User: The target is a DUF3846 domain-containing protein from Hymenobacter: MNATLYLPHQSPRAVSVEGLTLPDPTTGLVRIPEPVPALMGCPRGLVDVLASGPQYVAYSVFDCEGKINQAAMVALAEASGVGFELDDEDTILCGPVLVVTSS
The starting binder is a nanobody: EVQLLESGGGEVQPGGSLRLSCAASGFPFSTYRMSWYRQAPGKQREWVSTINRGSYSKYAESVKGRFTISRDNAKNTLYLQMSSLRAEDTAVYYCARRNYDFDFSRSGDLHVWGQGTLVTVKP
Where do they meet?

Advisor: The site spans the target's strand from V47 to G53 and nearby loops and helices, offering hydrophobic L29, I32 and F62, acidic D48 and D90, and exposed backbone. All three nanobody CDR loops take part. Numbering is sequential along each chain, without an antibody scheme. Every structure and outcome here is computed, and only experiments could confirm them.

User: With the start as the incumbent, the best design so far, what does N52Q do?

Advisor: It is predicted to be deleterious. In CDR2, N52 hydrogen-bonds to the backbone of target G45 and rests against target F62. The mutant cannot be placed reliably; glutamine's extra carbon may push the amide past its partner.

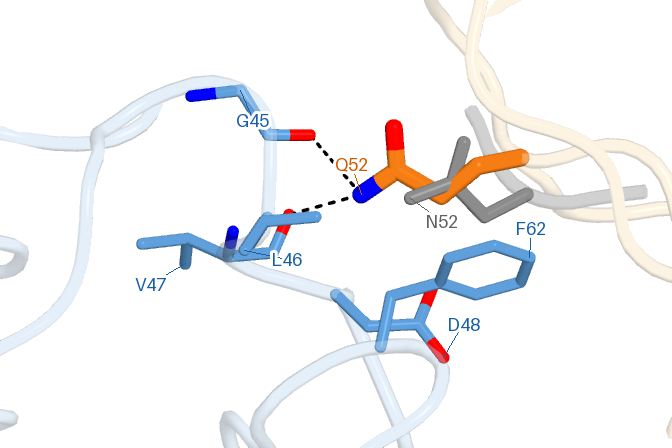
Binder N52Q near target G45 and F62, with the old side chain gray, the new one orange and target residues blue. Throughout, dashed lines are the polar contacts of just the one model drawn; only those that persist from model to model count as bonds in the text.

User: And N52H?

Advisor: The modelled interface deteriorates, leaving no trustworthy binding mode. Histidine can hydrogen-bond, but its ring may fit poorly between target G45 and F62.

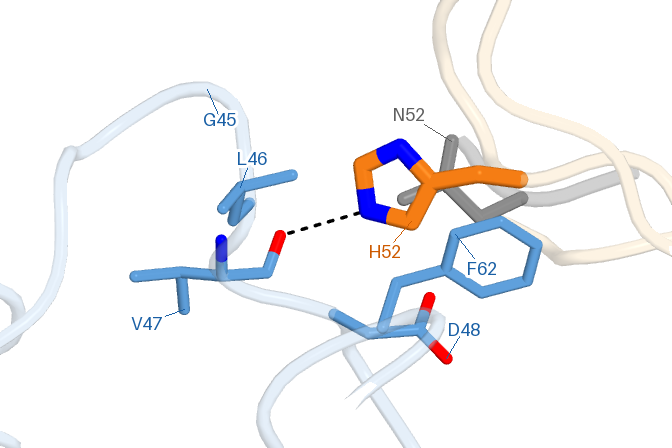
Binder N52H beside target G45, L46 and F62.

User: What about K58M, also in CDR2?

Advisor: This mutant is less likely to bind, by the model. K58 lies against target F62, whereas methionine's contacts are uncertain. The two are similar in length, so the lost charge may matter near target D63 and E89.

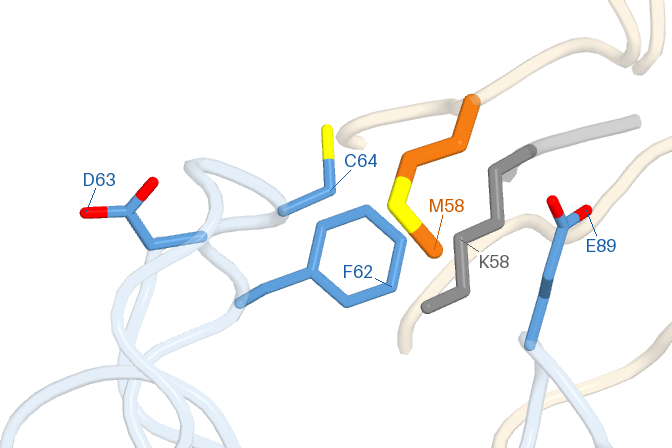
Binder K58M with target F62, D63 and E89.

User: How does R98Y fare in CDR3?

Advisor: It is predicted to be neutral and is not kept. Arginine hydrogen-bonds to the backbone of target D90 and T91. Tyrosine loses those bonds but still touches T91 and adds target L50, apparently an even trade.

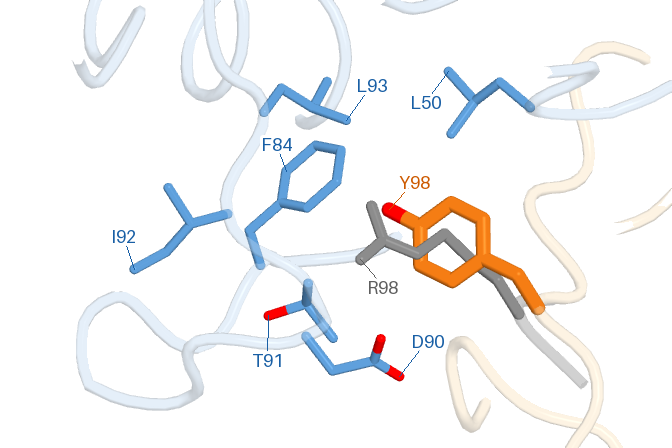
Binder R98Y among target L50, D90 and T91.

User: What happens with N52S?

Advisor: The substitution is predicted to be deleterious. No dependable pose emerges, but serine may be too short to reach both target G45 and F62 as asparagine does.

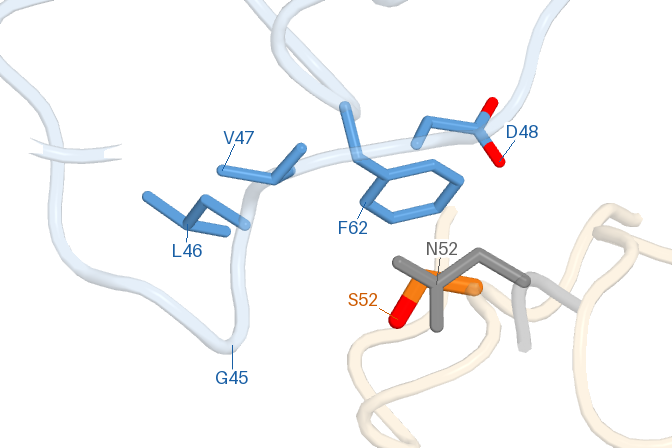
Binder N52S near target G45 and F62.

User: And Y56W in the binder's CDR2?

Advisor: The modelled interface holds about level, so the incumbent stays. Tyrosine covers target G45, L46 and F62; tryptophan covers the latter two and hydrogen-bonds to the G45 backbone. Either aromatic seems to suit this patch.

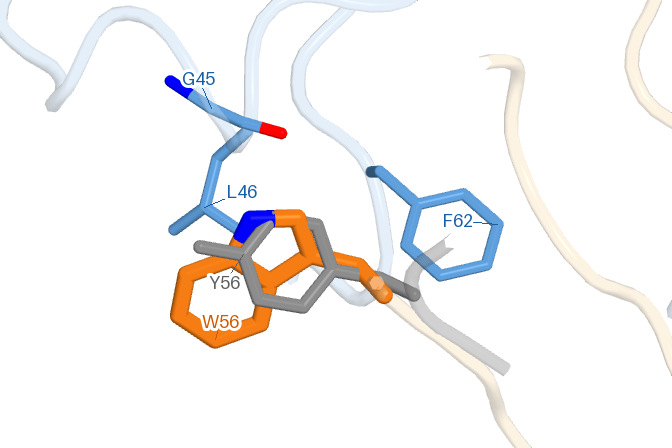
Binder Y56W beside target G45, L46 and F62.

User: What does T50Q do?

Advisor: It is predicted to be neutral and is set aside. This CDR2 position keeps its contact with target F62 but loses a hydrogen bond to target D90. Binder K58 gains a salt bridge to target E89, and binder H111 leans on D90, perhaps compensating.

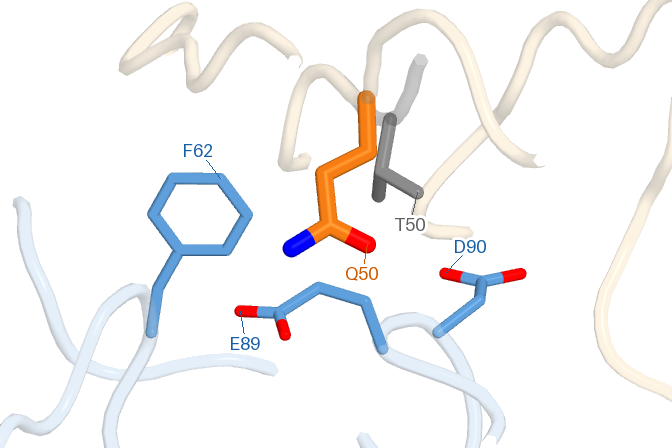
Binder T50Q with target F62, E89 and D90.

User: And Y32Q in CDR1?

Advisor: Predicted binding is about the same, so Y32 stays. Its hydrogen bond to target S52 disappears, and glutamine finds no lasting partner. New contacts may offset this: binder K58 bonds to the target's E89 backbone, and binder F102 meets target L76.

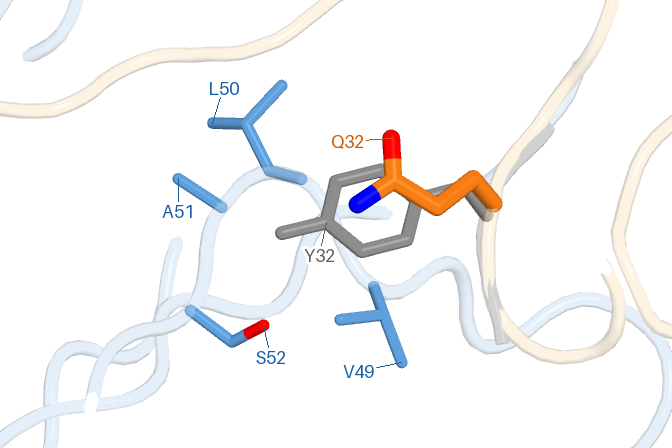
Binder Y32Q along target V49 to S52.

User: What about K58V?

Advisor: The modelled interface deteriorates. Lysine's contact with target F62 gives way to an uncertain pose. Like methionine, valine removes the positive charge, a plausible shared cause.

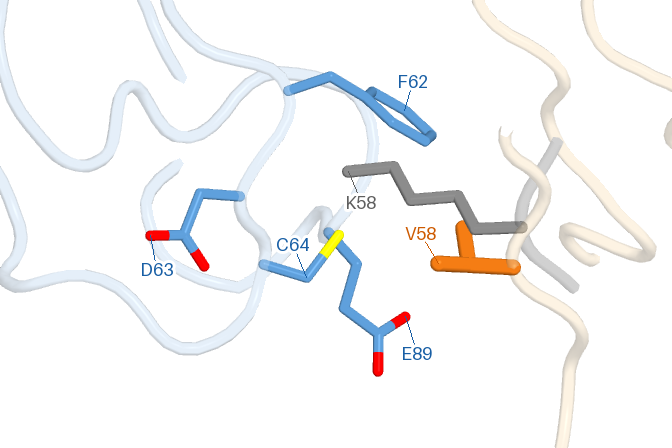
Binder K58V near target F62, D63 and E89.

User: And K58R?

Advisor: This one is predicted to be neutral and is not adopted. Arginine still touches target F62, adding a salt bridge to target D63 and a hydrogen bond to the target's E89 backbone. Retaining the charge seems to count for more than the added bonds.

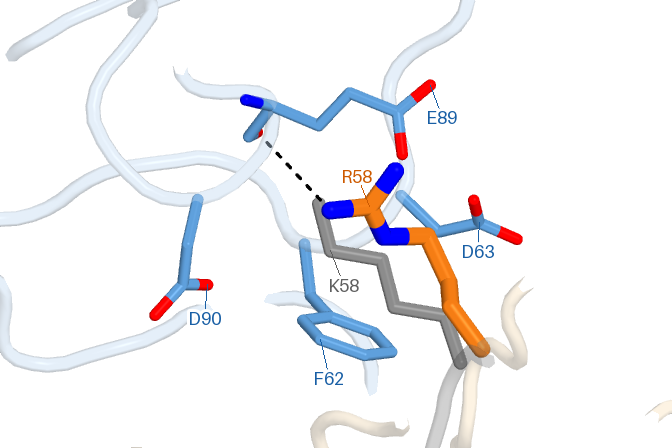
Binder K58R among target F62, D63 and E89.

User: How does N52L fare?

Advisor: The mutant is far less likely to bind, by the model, and has no reliable placement. Leucine resembles asparagine in shape, but its side chain cannot hydrogen-bond to target G45 and may leave that backbone buried without a partner.

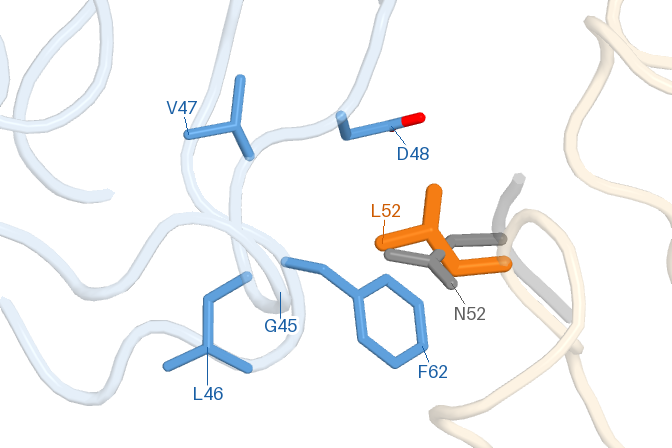
Binder N52L beside target G45, D48 and F62.

User: And N52V?

Advisor: It is predicted to be deleterious, again without a credible pose. Valine branches close to the backbone and lacks the amide that reaches target G45. The position seems to need both asparagine's size and its polarity.

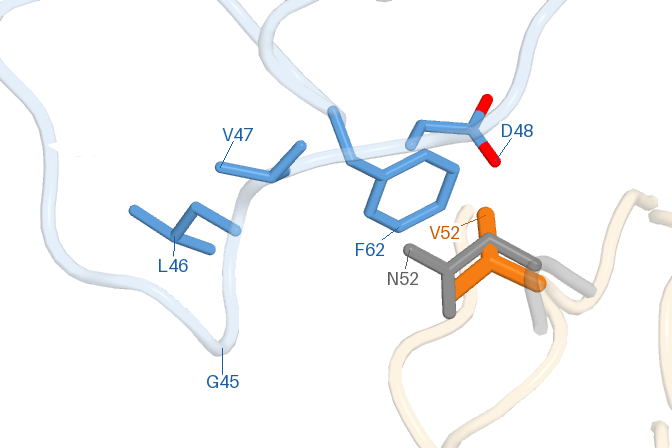
Binder N52V with target G45, V47 and F62.

User: What does F102L do in CDR3?

Advisor: The modelled interface is about as good as before, so the start remains the incumbent. Phenylalanine only grazes target Y56, while leucine settles against it, and binder K58 bonds to the target's E89 backbone. These gains bring no clear advantage.

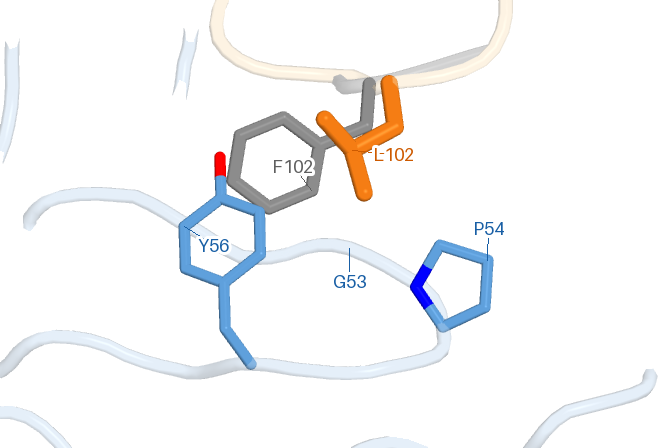
Binder F102L near target G53, P54 and Y56, with the old binder laid onto the new pose.

User: What about T31Y in CDR1?

Advisor: It is predicted to be beneficial, and this mutant becomes the incumbent. Threonine touches target L29, while tyrosine reaches V30 too, probably covering more of that hydrophobic loop. The pose also shifts: binder R33 meets target F62, and binder R53 and K58 hydrogen-bond to the backbones of target V30 and E89, respectively.

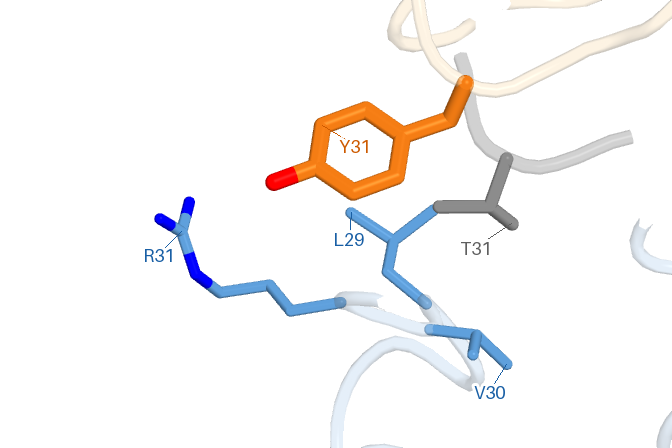
Binder T31Y beside target L29, V30 and R31.

User: And S107K on that background?

Advisor: The modelled interface improves, making T31Y+S107K the incumbent. Neither serine nor lysine at this CDR3 position touches the target consistently, so the contacts do not explain the gain.

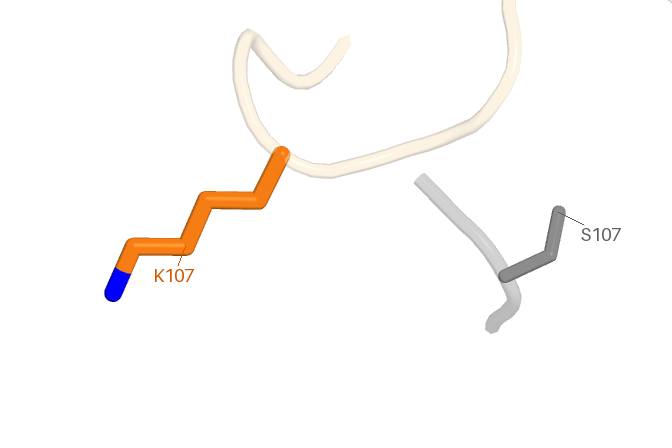
Binder S107K, with the old binder laid onto the new pose and no target residue close enough to draw.

User: How does R53N fare in CDR2?

Advisor: It is predicted to be strongly deleterious. Arginine hydrogen-bonds to the target's V30 backbone and lies against target I32; the shorter asparagine holds neither. Binder Y100 and F102 also lose the incumbent's backbone-to-backbone bonds with target S52. New packing by binder Y37, R98 and L110 apparently cannot compensate.

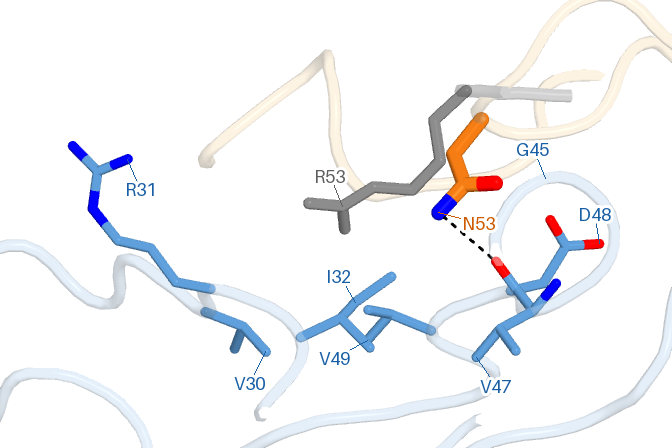
Binder R53N near target V30, I32 and V47.

User: What about D101Y in CDR3?

Advisor: This mutant is more likely to bind, by the model, so the incumbent becomes T31Y+D101Y+S107K. Aspartate only brushes target S52, whereas tyrosine lies against target G28, G53 and P54. Glycine and proline plausibly offer a good seat for a flat ring. Binder R98 also gains a hydrogen bond to the target's L50 backbone.

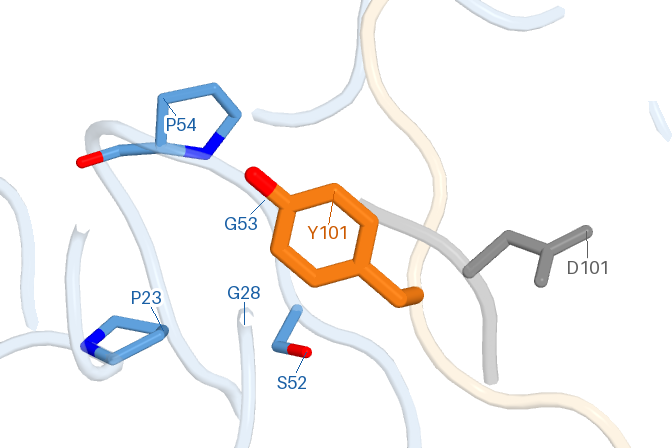
Binder D101Y among target G28, S52, G53 and P54.

User: And R53Y?

Advisor: The modelled interface deteriorates sharply. Tyrosine keeps the contact with target I32 but loses the V30 backbone bond, suggesting that packing alone is insufficient. Binder Y31, Y100 and Y101 lose interactions with target V30, S52 and G53, respectively, despite added packing by binder Y37, W47 and F104.

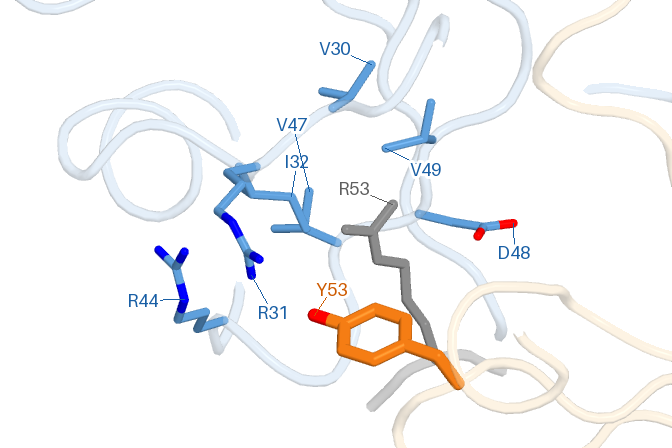
Binder R53Y beside target V30, R31 and I32.

User: What does R53L do?

Advisor: It is predicted to be highly deleterious, so the incumbent stands. Leucine keeps neither arginine's bond to target V30 nor its contact with I32. Binder Y31 also leaves V30, and binder F104 trades target S80 for V82. Arginine's reach and hydrogen-bonding tip probably both matter.

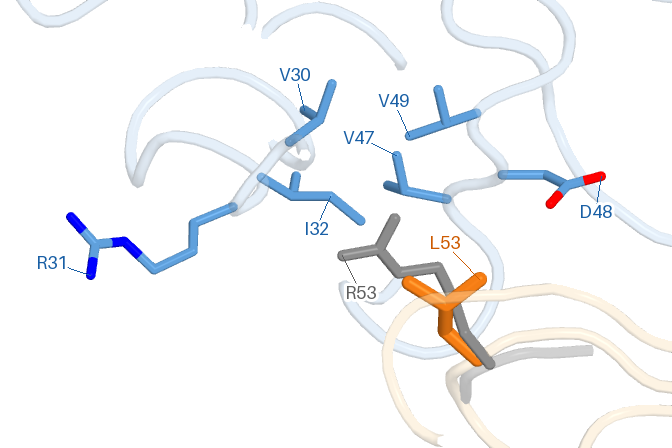
Binder R53L with target V30, I32 and V49.

User: Which design is best overall?

Advisor: The best is T31Y+D101Y+S107K: EVQLLESGGGEVQPGGSLRLSCAASGFPFSYYRMSWYRQAPGKQREWVSTINRGSYSKYAESVKGRFTISRDNAKNTLYLQMSSLRAEDTAVYYCARRNYYFDFSRKGDLHVWGQGTLVTVKP
By the model it is far more likely to bind than the start, although confidence in its interface is moderate.

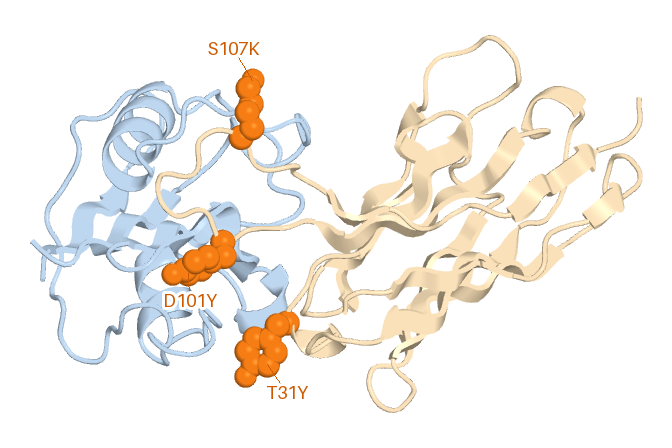
The whole final complex, with the target pale blue, the binder pale orange and side chains that differ from the start as orange spheres.

User: What does this target want from a binder?

Advisor: The predictions favor hydrogen bonds to its exposed backbone, surrounded by aromatic packing. In CDR2, that means asparagine at 52 for target G45, arginine at 53 for target V30 and I32, an aromatic at 56 for target L46 and F62, and a positive side chain at 58 near target D63.

Tyrosine is favored at binder 31, over target L29 and V30, and at binder 101, against target G28, G53 and P54. Lysine is favored at binder 107 for unclear reasons. The backbones of binder Y100 and F102 pair with target S52, and binder R33 forms a salt bridge with target D48, though no mutant isolates those bonds.

The predictions argue against replacing binder N52 or R53, even with similarly sized or polar residues, and against uncharged hydrophobic side chains at binder 58.